The target was a DUF1896 domain-containing protein from Chryseobacterium: MNKQKPDLSYFALRLKEFLSVSFPEKADDFKFITMRSKLAESAYENAFKEGHSISYCTEVSESILFEELIFSKYDLLFKVICNEFSLVIDDEDIRPLALQMLSECESVFSGYDFNENFEDSSDYDVLYTELTGSIQIWIEDHGLQ

The starting design was a 63-residue minibinder: SDLKELIEVSAALVRASPDLRSSMLPFMDMVEEETGEEFPGFREMSDDELYDLFERVVEKYSQ

The site was mostly helical. The target's Phe30 met side chains from the binder's first two helices, while target Leu8, Ala12, Leu13, Lys16, Ile33 and Thr34 lay against the first. Target Asp28, in a loop, met the second, and target Lys31 and Lys38 paired with acidic binder residues. All structures and binding changes here came from computation, not experiment. Each round modified the best design so far, called the parent.

## Round 1: Asp2 and Glu5

The first swaps put glutamate in place of Asp2 and aspartate in place of Glu5, both first-helix residues that formed salt bridges with target Lys38. This binder was predicted to bind more strongly and became the parent. Asp5 kept its bridge, while Glu2 only grazed the lysine, so the contacts did not explain the gain.

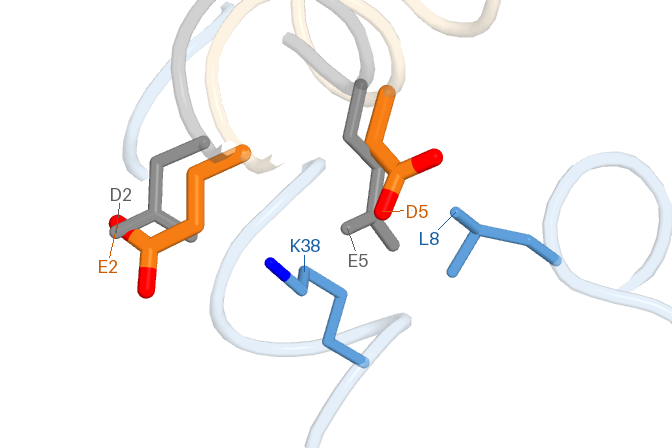
The Glu2 and Asp5 swaps beside target Leu8 and Lys38, with old side chains gray, new ones orange and target residues blue. Each close-up shows one of several predicted models, with close polar atoms joined by dashes; the text goes by what most predictions agree on, which may be fewer bonds.

## Round 2: Leu13 and Ala16

Tyrosine went in place of Leu13 and isoleucine in place of Ala16. The first-helix leucine had nestled against target Ala12, Leu13, Lys16, Phe30 and Ile33; the alanine had brushed target Leu13. With these swaps, predicted binding weakened sharply. No reliable pose emerged, leaving crowding as only a guess.

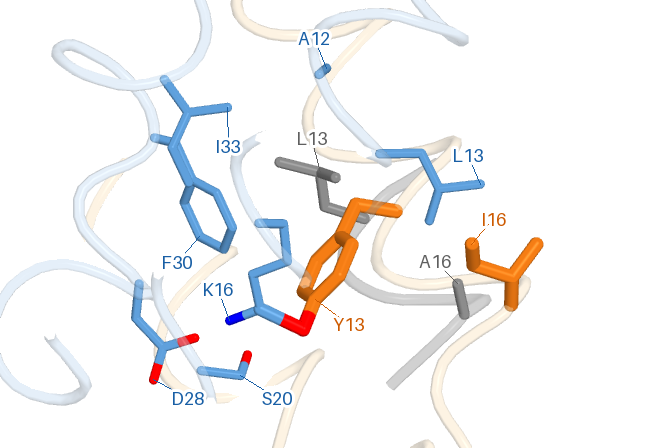
The Tyr13 and Ile16 swaps near target Leu13, Lys16 and Phe30.

## Round 3: Leu13 and Glu34

Phenylalanine in place of that same Leu13 came with aspartate in place of Glu34, a second-helix salt-bridge partner of target Lys31. With both, the modelled binder appeared to bind far less tightly. Its placement was uncertain; the rigid ring may have fitted poorly in leucine's space.

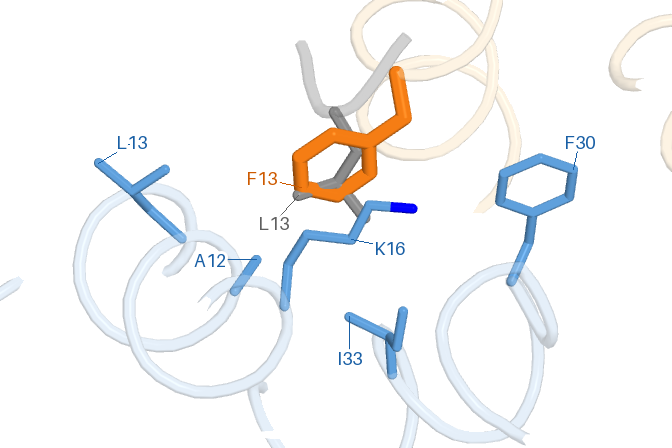
The Phe13 swap among target Ala12, Leu13, Lys16, Phe30 and Ile33.

## Round 4: Leu6 and Ser23

Phenylalanine went in place of Leu6, which had rested on target Phe30, Lys31 and Thr34, and lysine in place of second-helix Ser23, which had skimmed target Lys16, Asp28 and Phe30. Afterward, the binder was expected to bind much more loosely.

Phe6 retained only Lys31. Lys23 bridged to target Asp28 and Val9 reached target Ala12, but binder Pro26, Phe27 and Glu34 lost their packing against Asp28, Phe30 and Lys31, respectively. Those losses probably outweighed the gains.

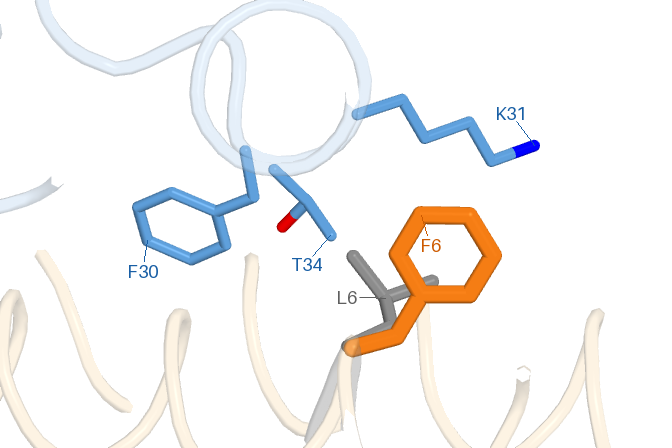
The Phe6 swap beside target Phe30, Lys31 and Thr34.

## Round 5: Asp5 and Leu13

This round tried arginine in place of Asp5, the partner of target Lys38, and glutamate in place of Leu13 at its largely nonpolar patch. Should the binder carry both, the prediction ran, its affinity would fall steeply. No trustworthy pose resulted, though charge repulsion at position 5 and a buried charge at 13 were plausible costs.

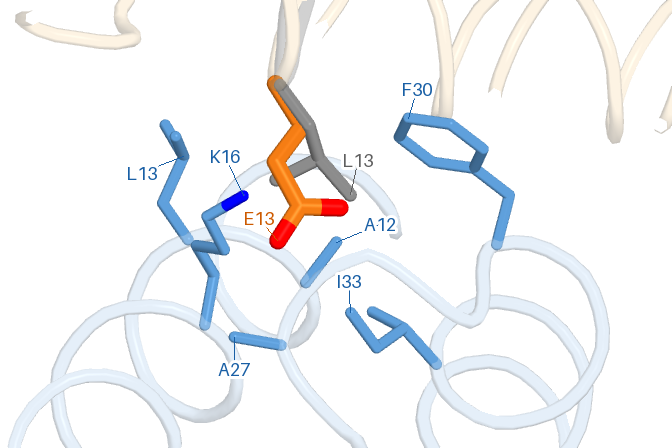
The Glu13 swap, overlaid on the parent's pose, near target Leu13, Lys16 and Phe30.

## Round 6: Val14 and Met30

Methionine went in place of Val14 and valine in place of Met30. The originals had touched target Phe30, one from each helix. In this model, the swaps left the binder much worse at binding. The arrangement was unresolved, but redistributing bulk may have spoiled the fit around the ring.

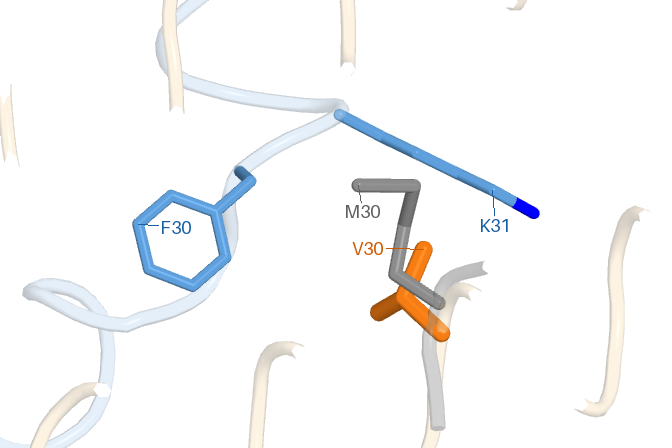
The binder's Val30 swap beside target Phe30 and Lys31.

## Round 7: Asp5 and Ala12

Glutamate returned in place of Asp5, which had bridged to target Lys38, and valine went in place of Ala12, which had scarcely reached target Ser9 and Leu13. This binder was computed to bind more strongly and became the parent, keeping Glu2.

Glu5 held the bridge and added packing against target Leu8 and Lys38, while Val12 settled onto target Leu13. Extra nonpolar contact from either swap could have helped.

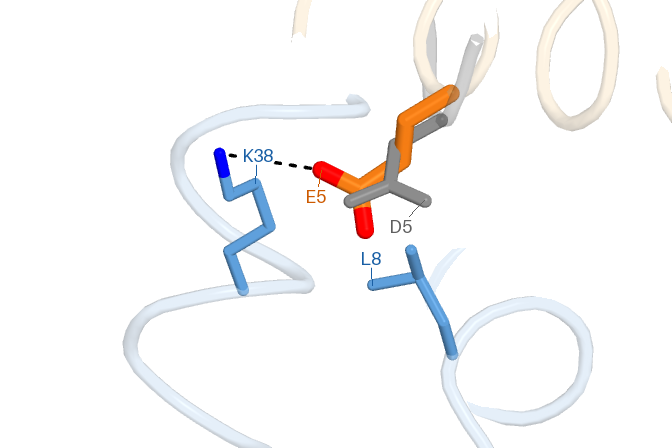
The Glu5 swap beside target Leu8 and Lys38.

## Round 8: Val9 and Ser10

Tyrosines went in place of Val9, which had touched target Leu8 and Thr34, and Ser10, which had touched target Phe30. With the pair, predicted binding weakened greatly. The binder could not be placed reliably; perhaps this stretch of helix lay too close to the target for two large rings.

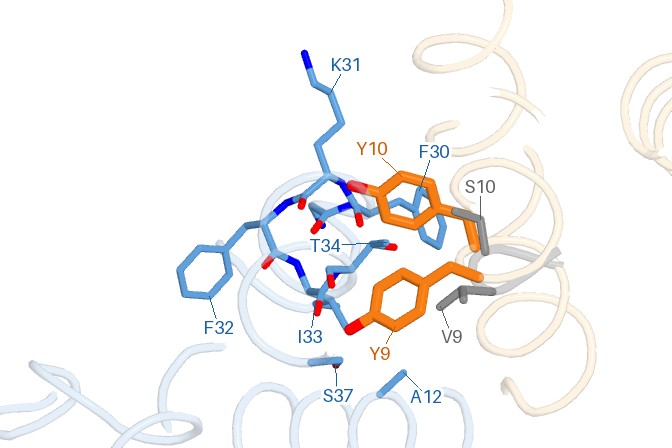
The Tyr9 and Tyr10 swaps, overlaid on the parent's pose, near target Phe30, Ile33 and Thr34.

## Round 9: Phe27 and Met30

Tyrosine in place of Phe27 and glutamine in place of Met30 changed two second-helix contacts with target Phe30. With them, the modelled binder appeared to hold the target far less tightly. There was no dependable pose, but both swaps added polar groups, which are costly to bury without hydrogen-bond partners.

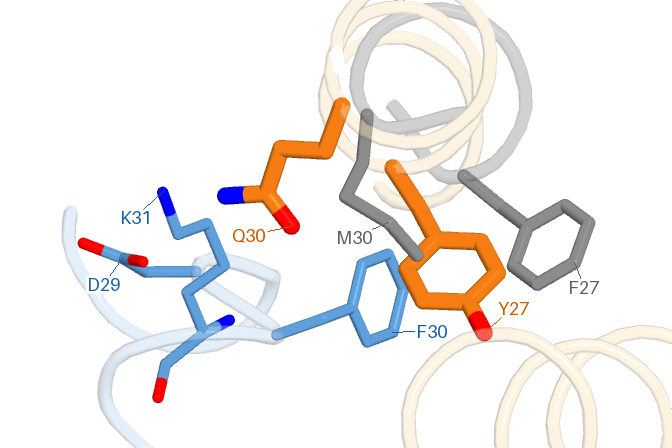
The Tyr27 and Gln30 swaps, overlaid on the parent's pose, near target Asp29, Phe30 and Lys31.

## Round 10: Glu2 and Ser10

Glutamine went in place of Glu2, which had grazed target Lys38, and aspartate in place of Ser10, against target Phe30. After these swaps, much looser binding was predicted.

Gln2 had no lasting contact. Asp10 kept Phe30 and hydrogen-bonded to target Thr34, and binder Glu33 regained a bridge to target Lys31. However, Glu5 lost packing against target Lys38, and Leu6 against Phe30 and Lys31. Accommodating the new charge may have shifted the helix.

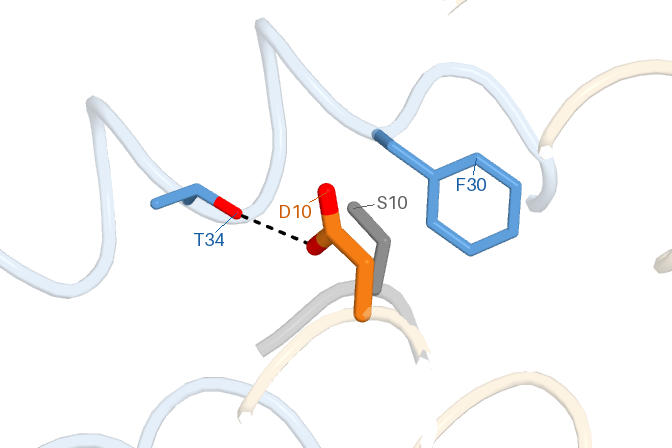
The Asp10 swap beside target Phe30 and Thr34.

## Round 11: Glu5 and Glu34

Lysines went in place of Glu5 and Glu34, the salt-bridge partners of target Lys38 and Lys31. Were the binder to carry both, its affinity was expected to drop heavily. The pose was uncertain, but two attractions had probably become repulsions.

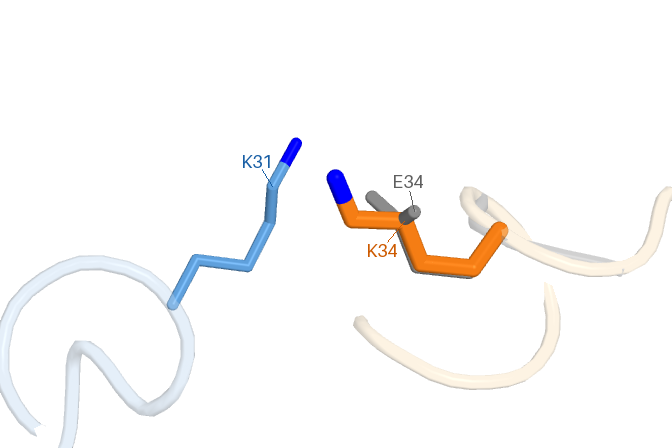
The Lys34 swap, overlaid on the parent's pose, beside target Lys31.

## Round 12: Val12 and Pro26

Glutamate went in place of Val12, which had leaned on target Leu13, and aspartate in place of Pro26, which had met target Asp28 and Phe30. In the model, this left the binder worse at binding.

Glu12 traded its packing for a hydrogen bond to target Ser9. Asp26 kept both contacts but brought negative charge near Asp28. Lost packing, repulsion or both could have been responsible.

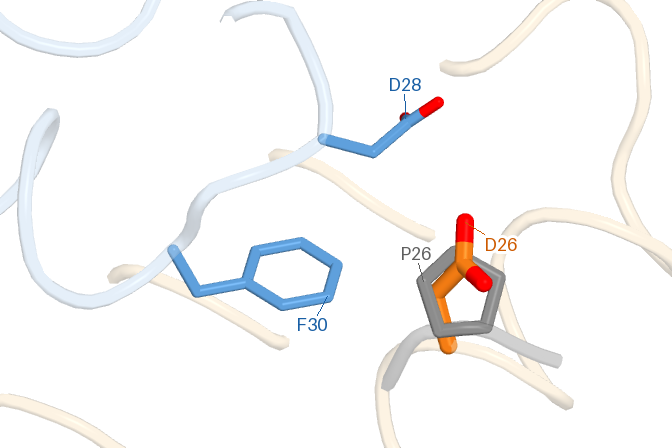
The Asp26 swap beside target Asp28 and Phe30.

## Round 13: Leu13 and Glu34

Threonine went in place of Leu13, at the patch around target Ile33, and aspartate in place of Glu34, the partner of target Lys31. This binder was predicted to bind about as strongly as the parent, which was retained.

Thr13 touched only target Ala12 and Lys16, and Asp34 kept the bridge without the packing. A new hydrogen bond from Ser23 to target Lys16 may have compensated. Since round 3 also included Asp34, phenylalanine looked the likelier culprit there, although the parents differed.

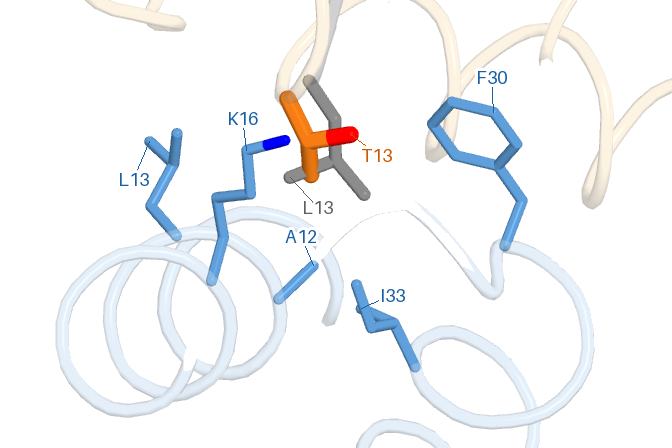
The Thr13 swap among target Ala12, Leu13, Lys16, Phe30 and Ile33.

## Round 14: Glu5 and Leu6

Arginine went in place of Glu5, which had met target Leu8 and Lys38, and isoleucine in place of Leu6, which had met target Phe30, Lys31 and Thr34. With these, computed binding weakened severely. No convincing pose formed. Arginine may have repelled Lys38, and isoleucine's branching near the backbone may have disturbed packing.

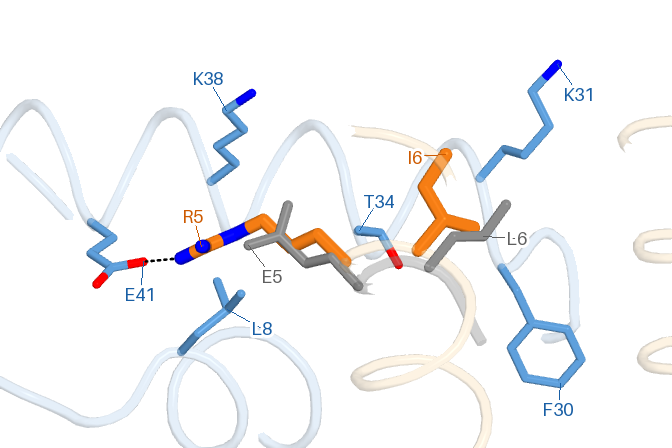
The Arg5 and Ile6 swaps near target Leu8, Phe30, Thr34 and Lys38.

## Round 15: Leu13 and Leu20

Tyrosine again went in place of Leu13 at its nonpolar patch, now with lysine in place of second-helix Leu20, which had no persistent target contact. With both, the binder appeared to bind much less tightly in the prediction.

Tyr13 kept target Lys16, Phe30 and Ile33 but lost target Ala12 and Leu13, suggesting a poor fit. Lys20 found no steady partner, though it could have affected the binder's fold.

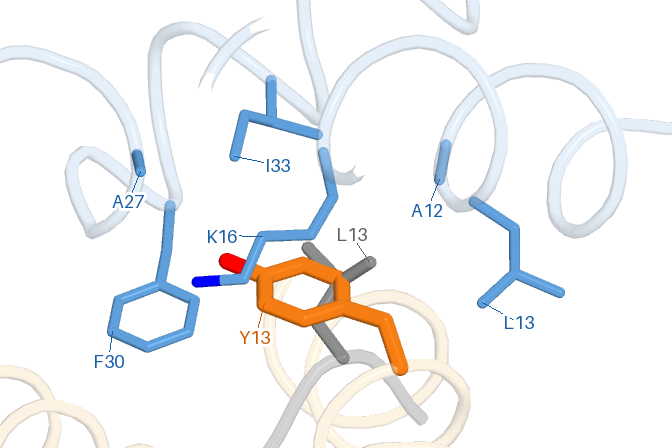
The Tyr13 swap near target Ala12, Leu13, Lys16 and Phe30.

## Round 16: Glu2 and Leu13

Glutamine in place of Glu2, at the fringe of target Lys38, accompanied tryptophan in place of Leu13, against target Phe30 and its neighbors. After the swaps, the binder was expected to bind far more loosely. Its pose was unreliable, but the result fitted the idea of limited room at position 13.

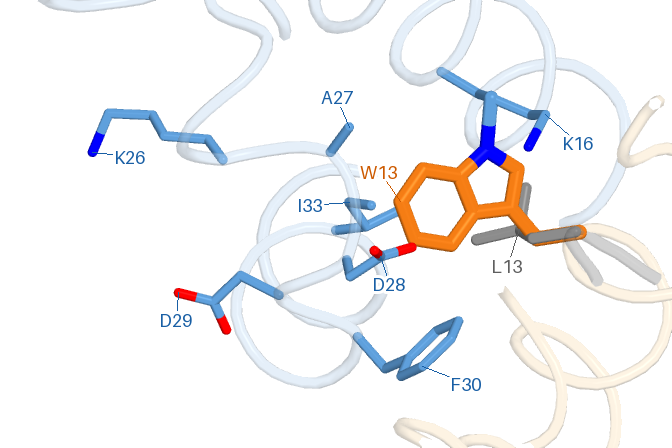
The Trp13 swap near target Lys16, Asp28, Phe30 and Ile33.

## The resulting design

The best design came from round 7: SELKELIEVSAVLVRASPDLRSSMLPFMDMVEEETGEEFPGFREMSDDELYDLFERVVEKYSQ

It differed from the start by Glu2 and Val12 and was predicted to bind far better. Its confidently modelled interface also included a hydrogen bond from Ser23 to target Asp28.

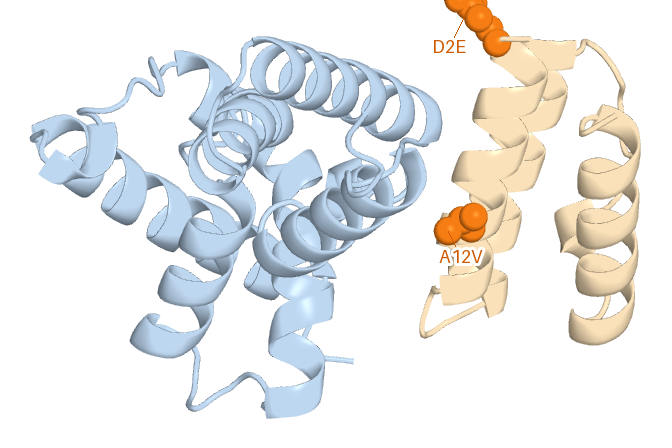
The final complex, with the target pale blue, the binder pale orange and side chains changed from the start as orange spheres.

The predictions favored a close, mostly nonpolar fit around target Phe30, supplied by binder Leu6, Leu13, Val14, Pro26, Phe27 and Met30, with a small, uncharged Ser10. Compact valines at 9 and 12 covered target Leu8 and Leu13, and acidic side chains at 5 and 34 suited target Lys38 and Lys31. Position 13 tolerated the smaller threonine.

Because swaps came in pairs, individual blame remained an inference. Still, the predictions argued against aromatic rings at binder positions 6, 9, 10 and especially 13, positive charge at 5 and 34, acids at 10, 12, 13 and 26, and reshaped or more polar side chains at 14, 27 and 30.